# Side-chain swaps in an antibody against Gp65

The target is Gp65, from Burkholderiaceae: MSEIACIELSSVPAPLVSCAARRVDGKSGDRVIAFNGCPVVGREVDGGEIEFSFPRTIEIRESLIDWMLYWGIPFRVMP

Starting antibody Fv (VH and VL, each numbered sequentially): VH: QVQLVQSGAEVKKPGASVKVSCKAFGYTSTGISWHWVRQAPGQGLEWVGWITSYDDQTNYAQKFQGRVTMTRDTSISTAYMELSRLRSDDTAVYYCARLLRFRTQKYIWGQGTMVTVSS VL: DIQMTQSPSSVSASVGDRVTIACRASESIYNQLNWYQQRPGKAPQLLIYASNKLPSGVPSRFSGSGSGTDFTLTINSLQPEDFATYYCQQYLVFHKTFGGGTKLEIK

Modelled complex:
């Protein structure tokens, strides 16, 4: 039901990575990363990947996809 | 059809604080971030900062660090900017804007709130 | 922060003229540049995004060019309603910055 968009961090343009906001979520311990203009916070996972939980709201989901396409970031969708 | 309405003009003394509100009207369940931009009389535009719509992450221009706080209340579709330790050069019109689409840089702007700081 | 330098600070021109406004970034911002038009007493309105893309409803007499650090806004065949102040703005990084503005006065 909830889908995950997964990207390679190395596919994100260097300027976006260098200015990204990173933190550790105090409750889950997840390493989270926010990119300029991206509507959803990503979760850094082992192997140099970032996972986005696809938003339930169609408009925000479309904005996330639009952001990835705008920057030419390849993504895959996982169940 | 979506409209941002800001709180009314404020007159403050140096050293005080001001809190400006920005309420969205019309249906919008979404938006990426709320931005605040100010403009002193006869001057250019100056970005103050933004707050995300999803997790309250904030980013402030360096000159405002420590003096500005941006918050939001999703239940009433309202964003707030509070600026403390006011001084006369904080006199400006303060605009809120909501980023709806990154690809096209689509913003909806509020009408502006005049904040006057005088002795 | 990325500094945006805009020139000229003001221009006087006649209806029908071609007007060019320059904007320079202190470091490469790729094509992540907006141009705004602001009429007196109003909020800014987007005129150009991604350095050269026109939003729906913006007249084709407006065009943008440039990438990296040097950008240009061009108004072909100036109209009376183009009286306004124009700002460039970079959106590459979180800390947005505006140029100082160019006031366009129509004779």
């Amino acid at each position: 039901m909830s889908e995950i968009a997964c990207i390679e961090l190395s596919s994100v343009p260097a300027p976006l990575v260098s200015c990204a906001a990173r933190r550790v979520d105090g409750k889950s311990g997840d390493r989270v990363i926010a990119f300029n203009g991206c509507p959803v916070v990503g979760r850094e996972v082992d192997g140099g990947e970032i996972e986005f939980s696809f938003p339930r709201t169609i408009e925000i989901r479309e904005s996330l996809i639009d952001w990835m396409l705008y920057w030419g970031i390849p993504f895959r969708v996982m169940p | 059809q979506v409209q941002l309405v800001q709180s009314g003009a404020e007159v403050k003394k140096p050293g005080a604080s001001v809190k400006v509100s920005c309420k969205a009207f019309g249906y919008t369940s979404t938006g990426i971030s709320w931005h605040w931009v100010r403009q002193a009389p006869g001057q250019g535009l100056e970005w103050v900062g933004w707050i995300t719509s999803y997790d309250d992450q904030t980013n402030y221009a360096q000159k405002f660090q420590g003096r500005v706080t941006m918050t939001r209340d999703t239940s009433i579709s309202t964003a707030y900017m509070e600026l403390s330790r006011l001084r006369s050069d904080d006199t400006a019109v303060y605009y809120c804007a909501r980023l709806l689409r990154f690809r096209t840089q689509k913003y909806i702007w509020g009408q502006g709130t005049m904040v006057t700081v005088s002795s | 922060d990325i500094q945006m330098t805009q020139s000229p600070s003001s221009v006087s021109a006649s209806v029908g003229d071609r007007v060019t406004i320059a904007c320079r970034a202190s470091e490469s911002i790729y094509n992540q540049l907006n141009w705004y038009q602001q009429r007196p007493g109003k909020a800014p309105q987007l005129l150009i995004y991604a350095s050269n893309k026109l939003p729906s409803g913006v007249p084709s007499r407006f065009s943008g060019s440039g990438s990296g650090t040097d950008f240009t806004l061009t108004i072909n065949s100036l109209q009376p309603e183009d009286f306004a102040t124009y700002y460039c703005q970079q959106y590459l990084v979180f800390h947005k910055t505006f140029g100082g503005g160019t006031k366009l006065e129509i004779k």

All structures and binding effects here are computed predictions, not measurements.

## 1. VL Lys96 to tyrosine

Problem: In CDR-L3, VL Lys96 hydrogen-bonds to target Asn36. Is tyrosine in its place predicted to strengthen or weaken binding?

Solution: Predicted to weaken it, so the starting design remains the current lead. The variant cannot be placed reliably on the target, leaving no contacts to explain why.

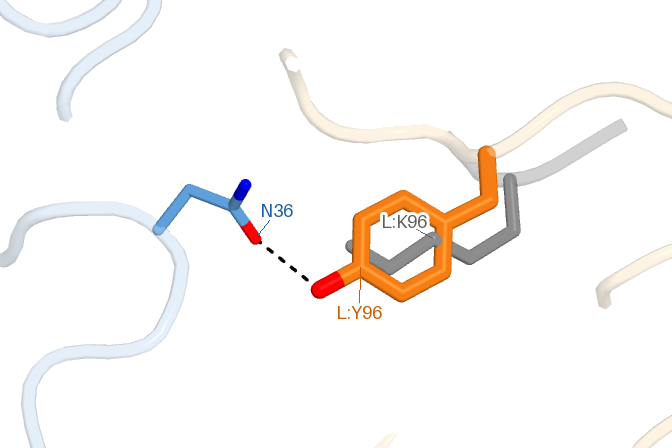
Tyrosine (orange) in place of VL Lys96 (gray), with target Asn36 (blue). Each close-up shows one of several predicted models, with close polar atoms joined by dashes; some don't hold up in repeat predictions, and the text doesn't count them.

## 2. VH Gln57 to phenylalanine

Problem: VH Gln57, in CDR-H2, only grazes target Ala21, Arg23 and Ala34. Would phenylalanine in its place improve the current lead?

Solution: Yes, a predicted improvement, and the swap is carried forward. The ring rests against those residues and target Val41, probably covering nonpolar surface that glutamine leaves exposed.

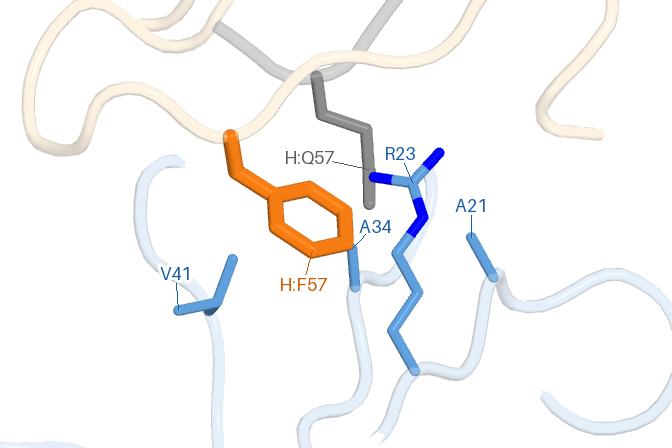
Phenylalanine in place of VH Gln57, with target Ala21, Arg23, Ala34 and Val41.

## 3. VL Val93 to serine

Problem: VL Val93, in CDR-L3, lies against target Cys19. Good or bad for binding: serine in its place?

Solution: Bad, by prediction. Serine still meets Cys19, but a small polar group may cover it less well. Elsewhere, VH Arg101 loses its salt bridge to target Asp66.

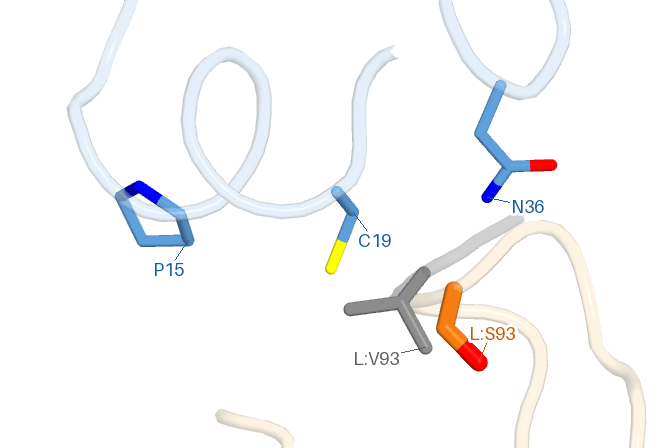
Serine in place of VL Val93, with target Pro15, Cys19 and Asn36.

## 4. VH Arg101 to serine

Problem: VH Arg101, in CDR-H3, pairs with target Asp66. Where does a variant with serine in its place land relative to the current lead?

Solution: On par in predicted binding, so arginine stays. Serine makes no lasting target contact, suggesting that this salt bridge is dispensable.

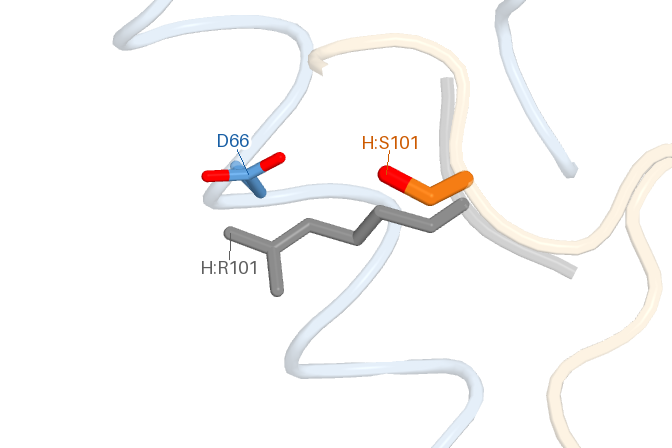
Serine in place of VH Arg101, with target Asp66.

## 5. VL Phe94 to asparagine

Problem: VL Phe94, in CDR-L3, leans on target Ala21 and Asn36. With asparagine in its place, is the variant at least as good as the current lead?

Solution: Yes, it is predicted to surpass it, and becomes the current lead. Asparagine hydrogen-bonds to the target backbone at Cys19, Ala34 and Asn36, although the VH Arg101 salt bridge disappears. The amide likely satisfies polar groups that a phenyl ring cannot.

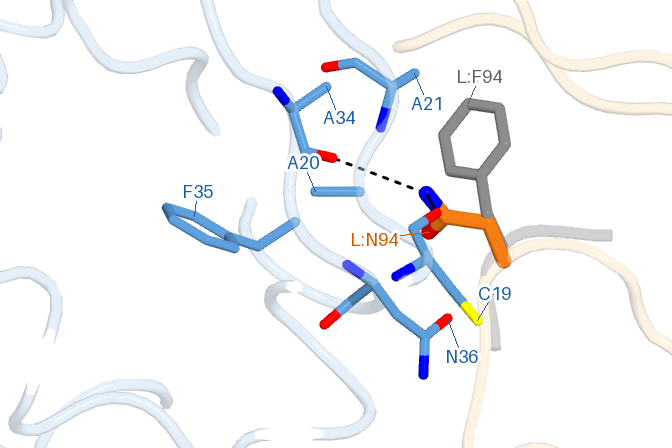
Asparagine in place of VL Phe94, with target Cys19, Ala21, Ala34 and Asn36.

## 6. VL Gln32 to tyrosine

Problem: VL Gln32, in CDR-L1, sits against target Tyr70 and Trp71 and hydrogen-bonds to Tyr70. Is tyrosine in its place harmful or helpful?

Solution: Very harmful, the prediction says. The new ring touches Trp71 but loses Tyr70 altogether. It may be too bulky and rigid to reproduce the amide's hydrogen bond.

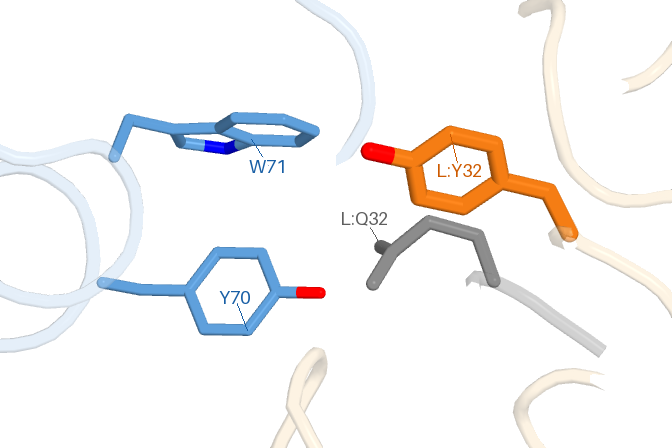
Tyrosine in place of VL Gln32, with target Tyr70 and Trp71.

## 7. VH Ile32 to methionine

Problem: VH Ile32, in CDR-H1, contacts target Gly37 and Pro39. Is methionine in its place expected to strengthen or weaken binding?

Solution: Expected to weaken it. Methionine keeps those contacts, but VH Phe102 loses target Trp71. Perhaps the longer side chain disturbs how that ring sits.

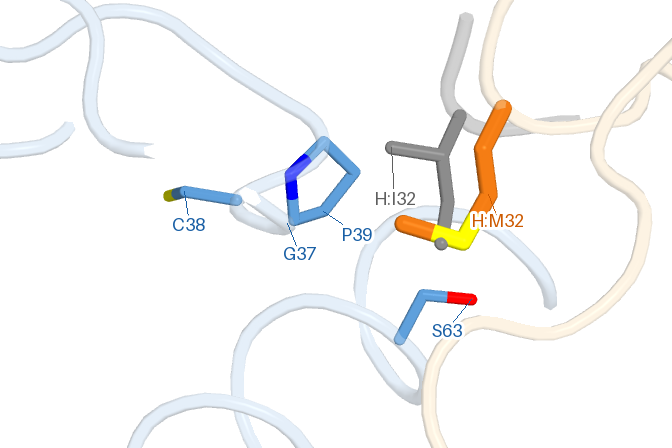
Methionine in place of VH Ile32, with target Gly37 and Pro39.

## 8. VL Lys96 to phenylalanine

Problem: Would phenylalanine in place of VL Lys96, which still hydrogen-bonds to target Asn36, improve the current lead?

Solution: No, it is a lateral change in predicted binding, and lysine stays. The ring packs against Asn36, while VL Asn94 loses its hold there. New packing may offset lost hydrogen bonds. Tyrosine's poorer showing could reflect its hydroxyl, though that swap belongs to an earlier lead.

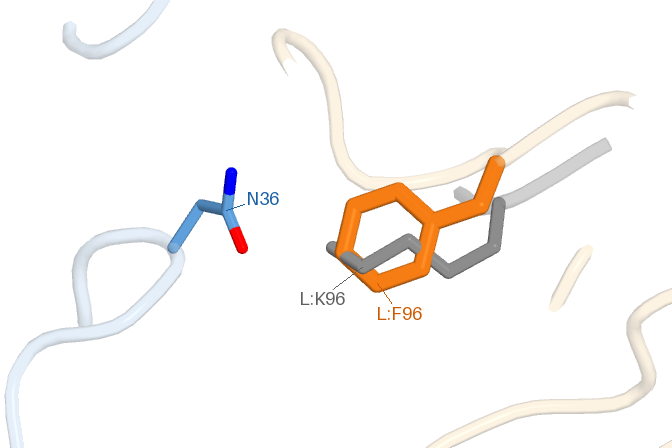
Phenylalanine in place of VL Lys96, with target Asn36.

## 9. VH Thr30 to serine

Problem: VH Thr30, in CDR-H1, rests on target Glu59. Good or bad for binding: serine in its place?

Solution: Neither, as modelled, so threonine remains. Serine only brushes target Glu59 and Ile60, implying that threonine's extra methyl group contributes little.

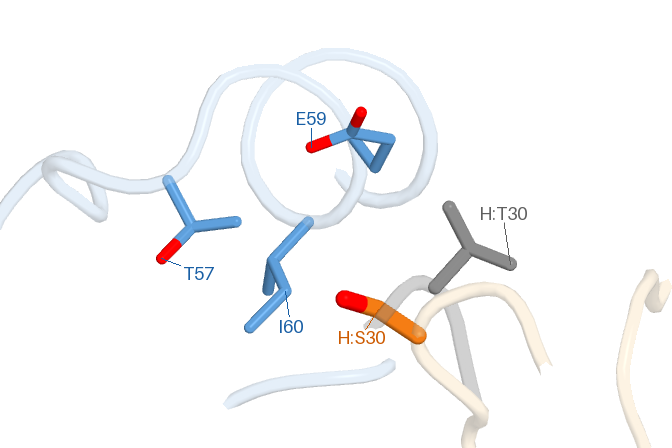
Serine in place of VH Thr30, with target Thr57, Glu59 and Ile60.

## 10. VH Phe102 to leucine

Problem: VH Phe102, in CDR-H3, nestles among target Gly37, Trp67, Tyr70 and Trp71. With leucine in its place, where does the variant land relative to the current lead?

Solution: Below it, by prediction. Leucine keeps Trp67 and Tyr70 but misses Gly37 and Trp71, and VH Arg103 loses its salt bridge to target Asp66. The smaller side chain probably underfills this aromatic pocket.

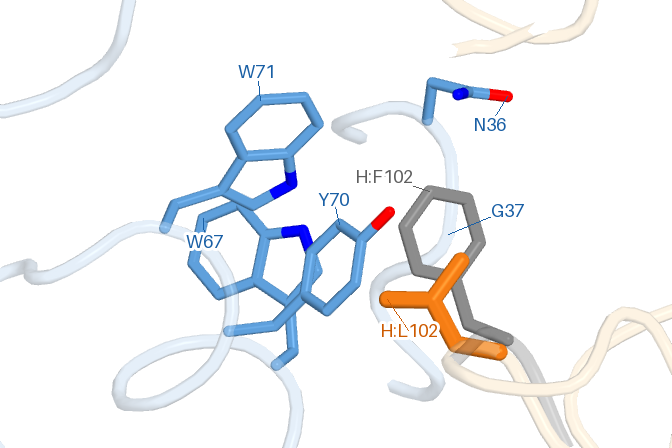
Leucine in place of VH Phe102, with target Gly37, Trp67, Tyr70 and Trp71.

## 11. VH Asp55 to alanine

Problem: VH Asp55, in CDR-H2, touches target Val41 and hydrogen-bonds to its backbone. Does alanine in place of Asp55 clear the bar set by the current lead?

Solution: Yes, it is a predicted match, though the lead is unchanged. Alanine still touches Val41, and its own backbone hydrogen-bonds to target Arg23. The carboxylate seems unnecessary.

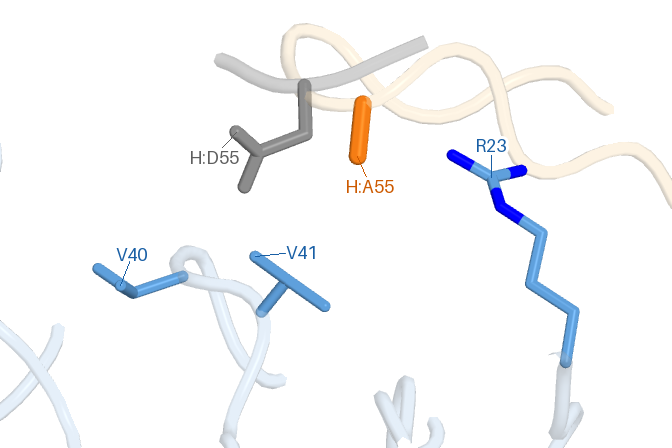
Alanine in place of VH Asp55, with target Arg23, Val40 and Val41.

## 12. VH Ile32 to tyrosine

Problem: Is tyrosine in place of VH Ile32, which lies against target Gly37 and Pro39, harmful or helpful?

Solution: Harmful, by a wide predicted margin. Tyrosine keeps those contacts and adds target Ser63, hydrogen-bonding to its backbone. Yet, as with methionine, VH Phe102 loses target Trp71. Extra bulk here may cost more nearby than it gains locally.

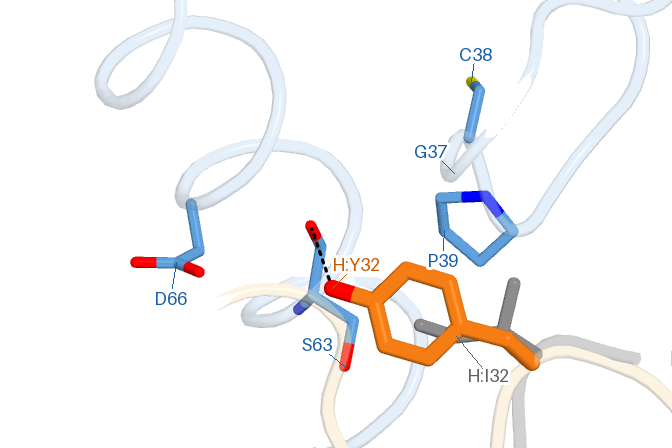
Tyrosine in place of VH Ile32, with target Gly37, Pro39 and Ser63.

## 13. VH Asn59 to glycine

Problem: VH Asn59, in CDR-H2, scarcely reaches target Ala21. Is glycine in its place predicted to strengthen or weaken binding?

Solution: Neither; predicted binding stays about the same, and asparagine is retained. Glycine has no persistent target contact, but there is apparently little to lose.

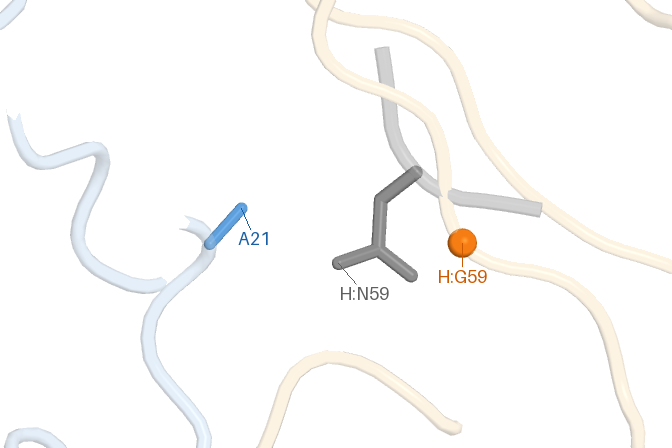
Glycine in place of VH Asn59, with target Ala21.

## 14. VH Ser29 to histidine

Problem: VH Ser29, in CDR-H1, makes only glancing contact with target Glu59. Would histidine in its place improve the current lead?

Solution: No, the prediction is a sideways move, and serine stays. Histidine hydrogen-bonds to Glu59, and VH Tyr27 also meets that glutamate. The new bond may merely replace one with water.

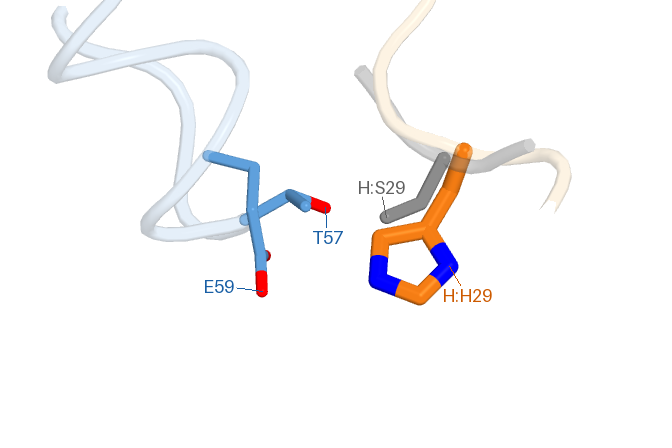
Histidine in place of VH Ser29, with target Thr57 and Glu59.

## 15. VL Leu92 to isoleucine

Problem: VL Leu92, in CDR-L3, fits against target Pro15, Leu16 and Trp71, while its backbone hydrogen-bonds to target Asn36. Good or bad for binding: isoleucine in its place?

Solution: Very bad, as computed. Only the Leu16 contact disappears. Isoleucine has leucine's size but branches nearer the backbone, so shape and reach probably matter here.

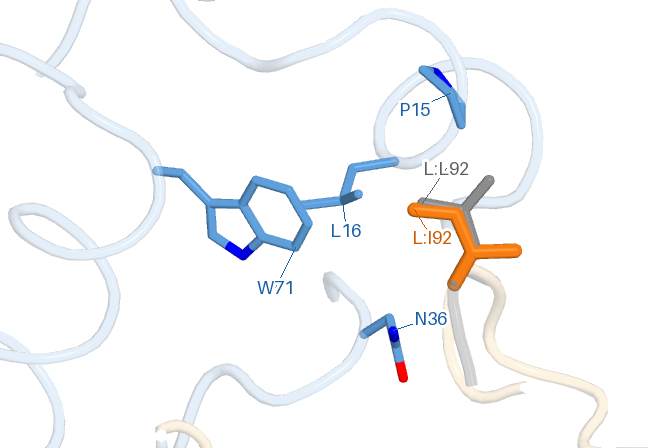
Isoleucine in place of VL Leu92, with target Pro15, Leu16, Asn36 and Trp71.

## 16. VH Phe102 to arginine

Problem: VH Phe102 contacts target Gly37, Trp67, Tyr70 and Trp71. Where does arginine in its place leave the variant relative to the current lead?

Solution: Far below it in predicted binding. No trustworthy bound arrangement emerges, so the new contacts are unknown. Burying a charge in this largely nonpolar pocket is plausibly costly.

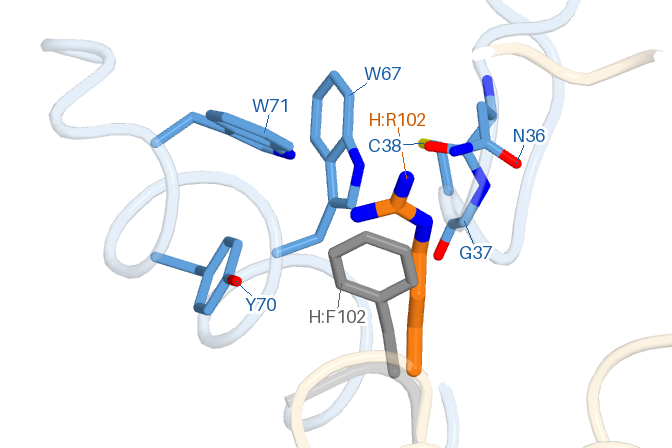
Arginine in place of VH Phe102, overlaid on the current lead's pose, with target Gly37, Trp67, Tyr70 and Trp71.

## 17. VH Thr52 to leucine

Problem: VH Thr52, in CDR-H2, makes no consistent contact with the target. Does a variant with leucine in its place at least match the current lead?

Solution: Yes, it is predicted to surpass it by far, and takes the lead. Leucine reaches target Pro39, likely burying more of its nonpolar ring. New hydrogen bonds, from VH Ser29 to target Glu59 and from the VH Thr58 backbone to target Arg23, may also help.

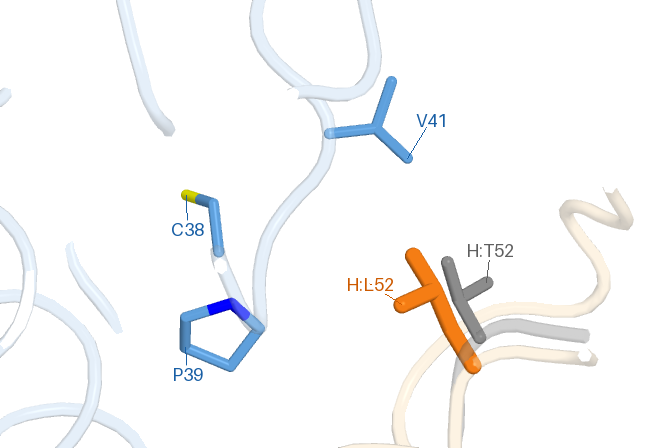
Leucine in place of VH Thr52, with target Cys38, Pro39 and Val41.

## What Gp65 wants from a binder

The best design carries leucine in place of VH Thr52, phenylalanine in place of VH Gln57 and asparagine in place of VL Phe94. It is predicted to bind far better than the start, through a confidently modelled interface.

Its sequence: VH: QVQLVQSGAEVKKPGASVKVSCKAFGYTSTGISWHWVRQAPGQGLEWVGWILSYDDFTNYAQKFQGRVTMTRDTSISTAYMELSRLRSDDTAVYYCARLLRFRTQKYIWGQGTMVTVSS VL: DIQMTQSPSSVSASVGDRVTIACRASESIYNQLNWYQQRPGKAPQLLIYASNKLPSGVPSRFSGSGSGTDFTLTINSLQPEDFATYYCQQYLVNHKTFGGGTKLEIK

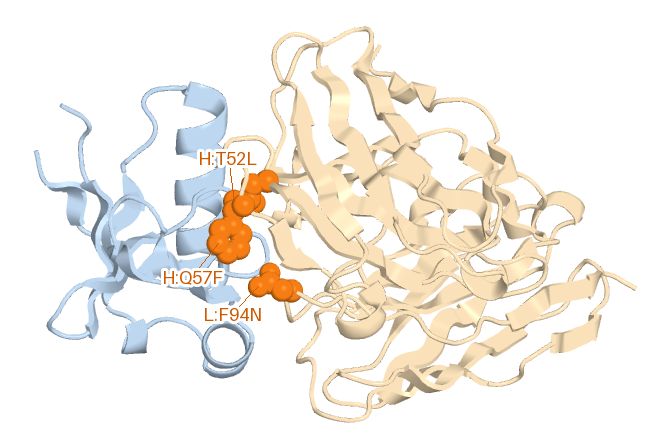
The final complex, with the target pale blue, the binder pale orange and the side chains that differ from the start as orange spheres.

Around target Trp67, Tyr70 and Trp71, the predictions favor the aromatic ring of VH Phe102, the hydrogen-bonding amide of VL Gln32 and the particular shape of VL Leu92, which also reaches target Leu16. Over target Pro39, Val41 and Ala21, they favor hydrophobic cover from VH Ile32, Leu52 and Phe57, as they do from VL Val93 at target Cys19. The target backbone at Cys19, Ala34 and Asn36 is better served by a small amide, VL Asn94.

The swaps tried at VH 29, 30, 55, 59 and 101 make little predicted difference. The predictions disfavor longer or bulkier side chains at VH 32, leucine or arginine at VH 102, tyrosine at VL 32 or 96, isoleucine at VL 92 and serine at VL 93. Overall, they favor covering spare nonpolar surface and satisfying the target's backbone while leaving the fit around its aromatic residues intact.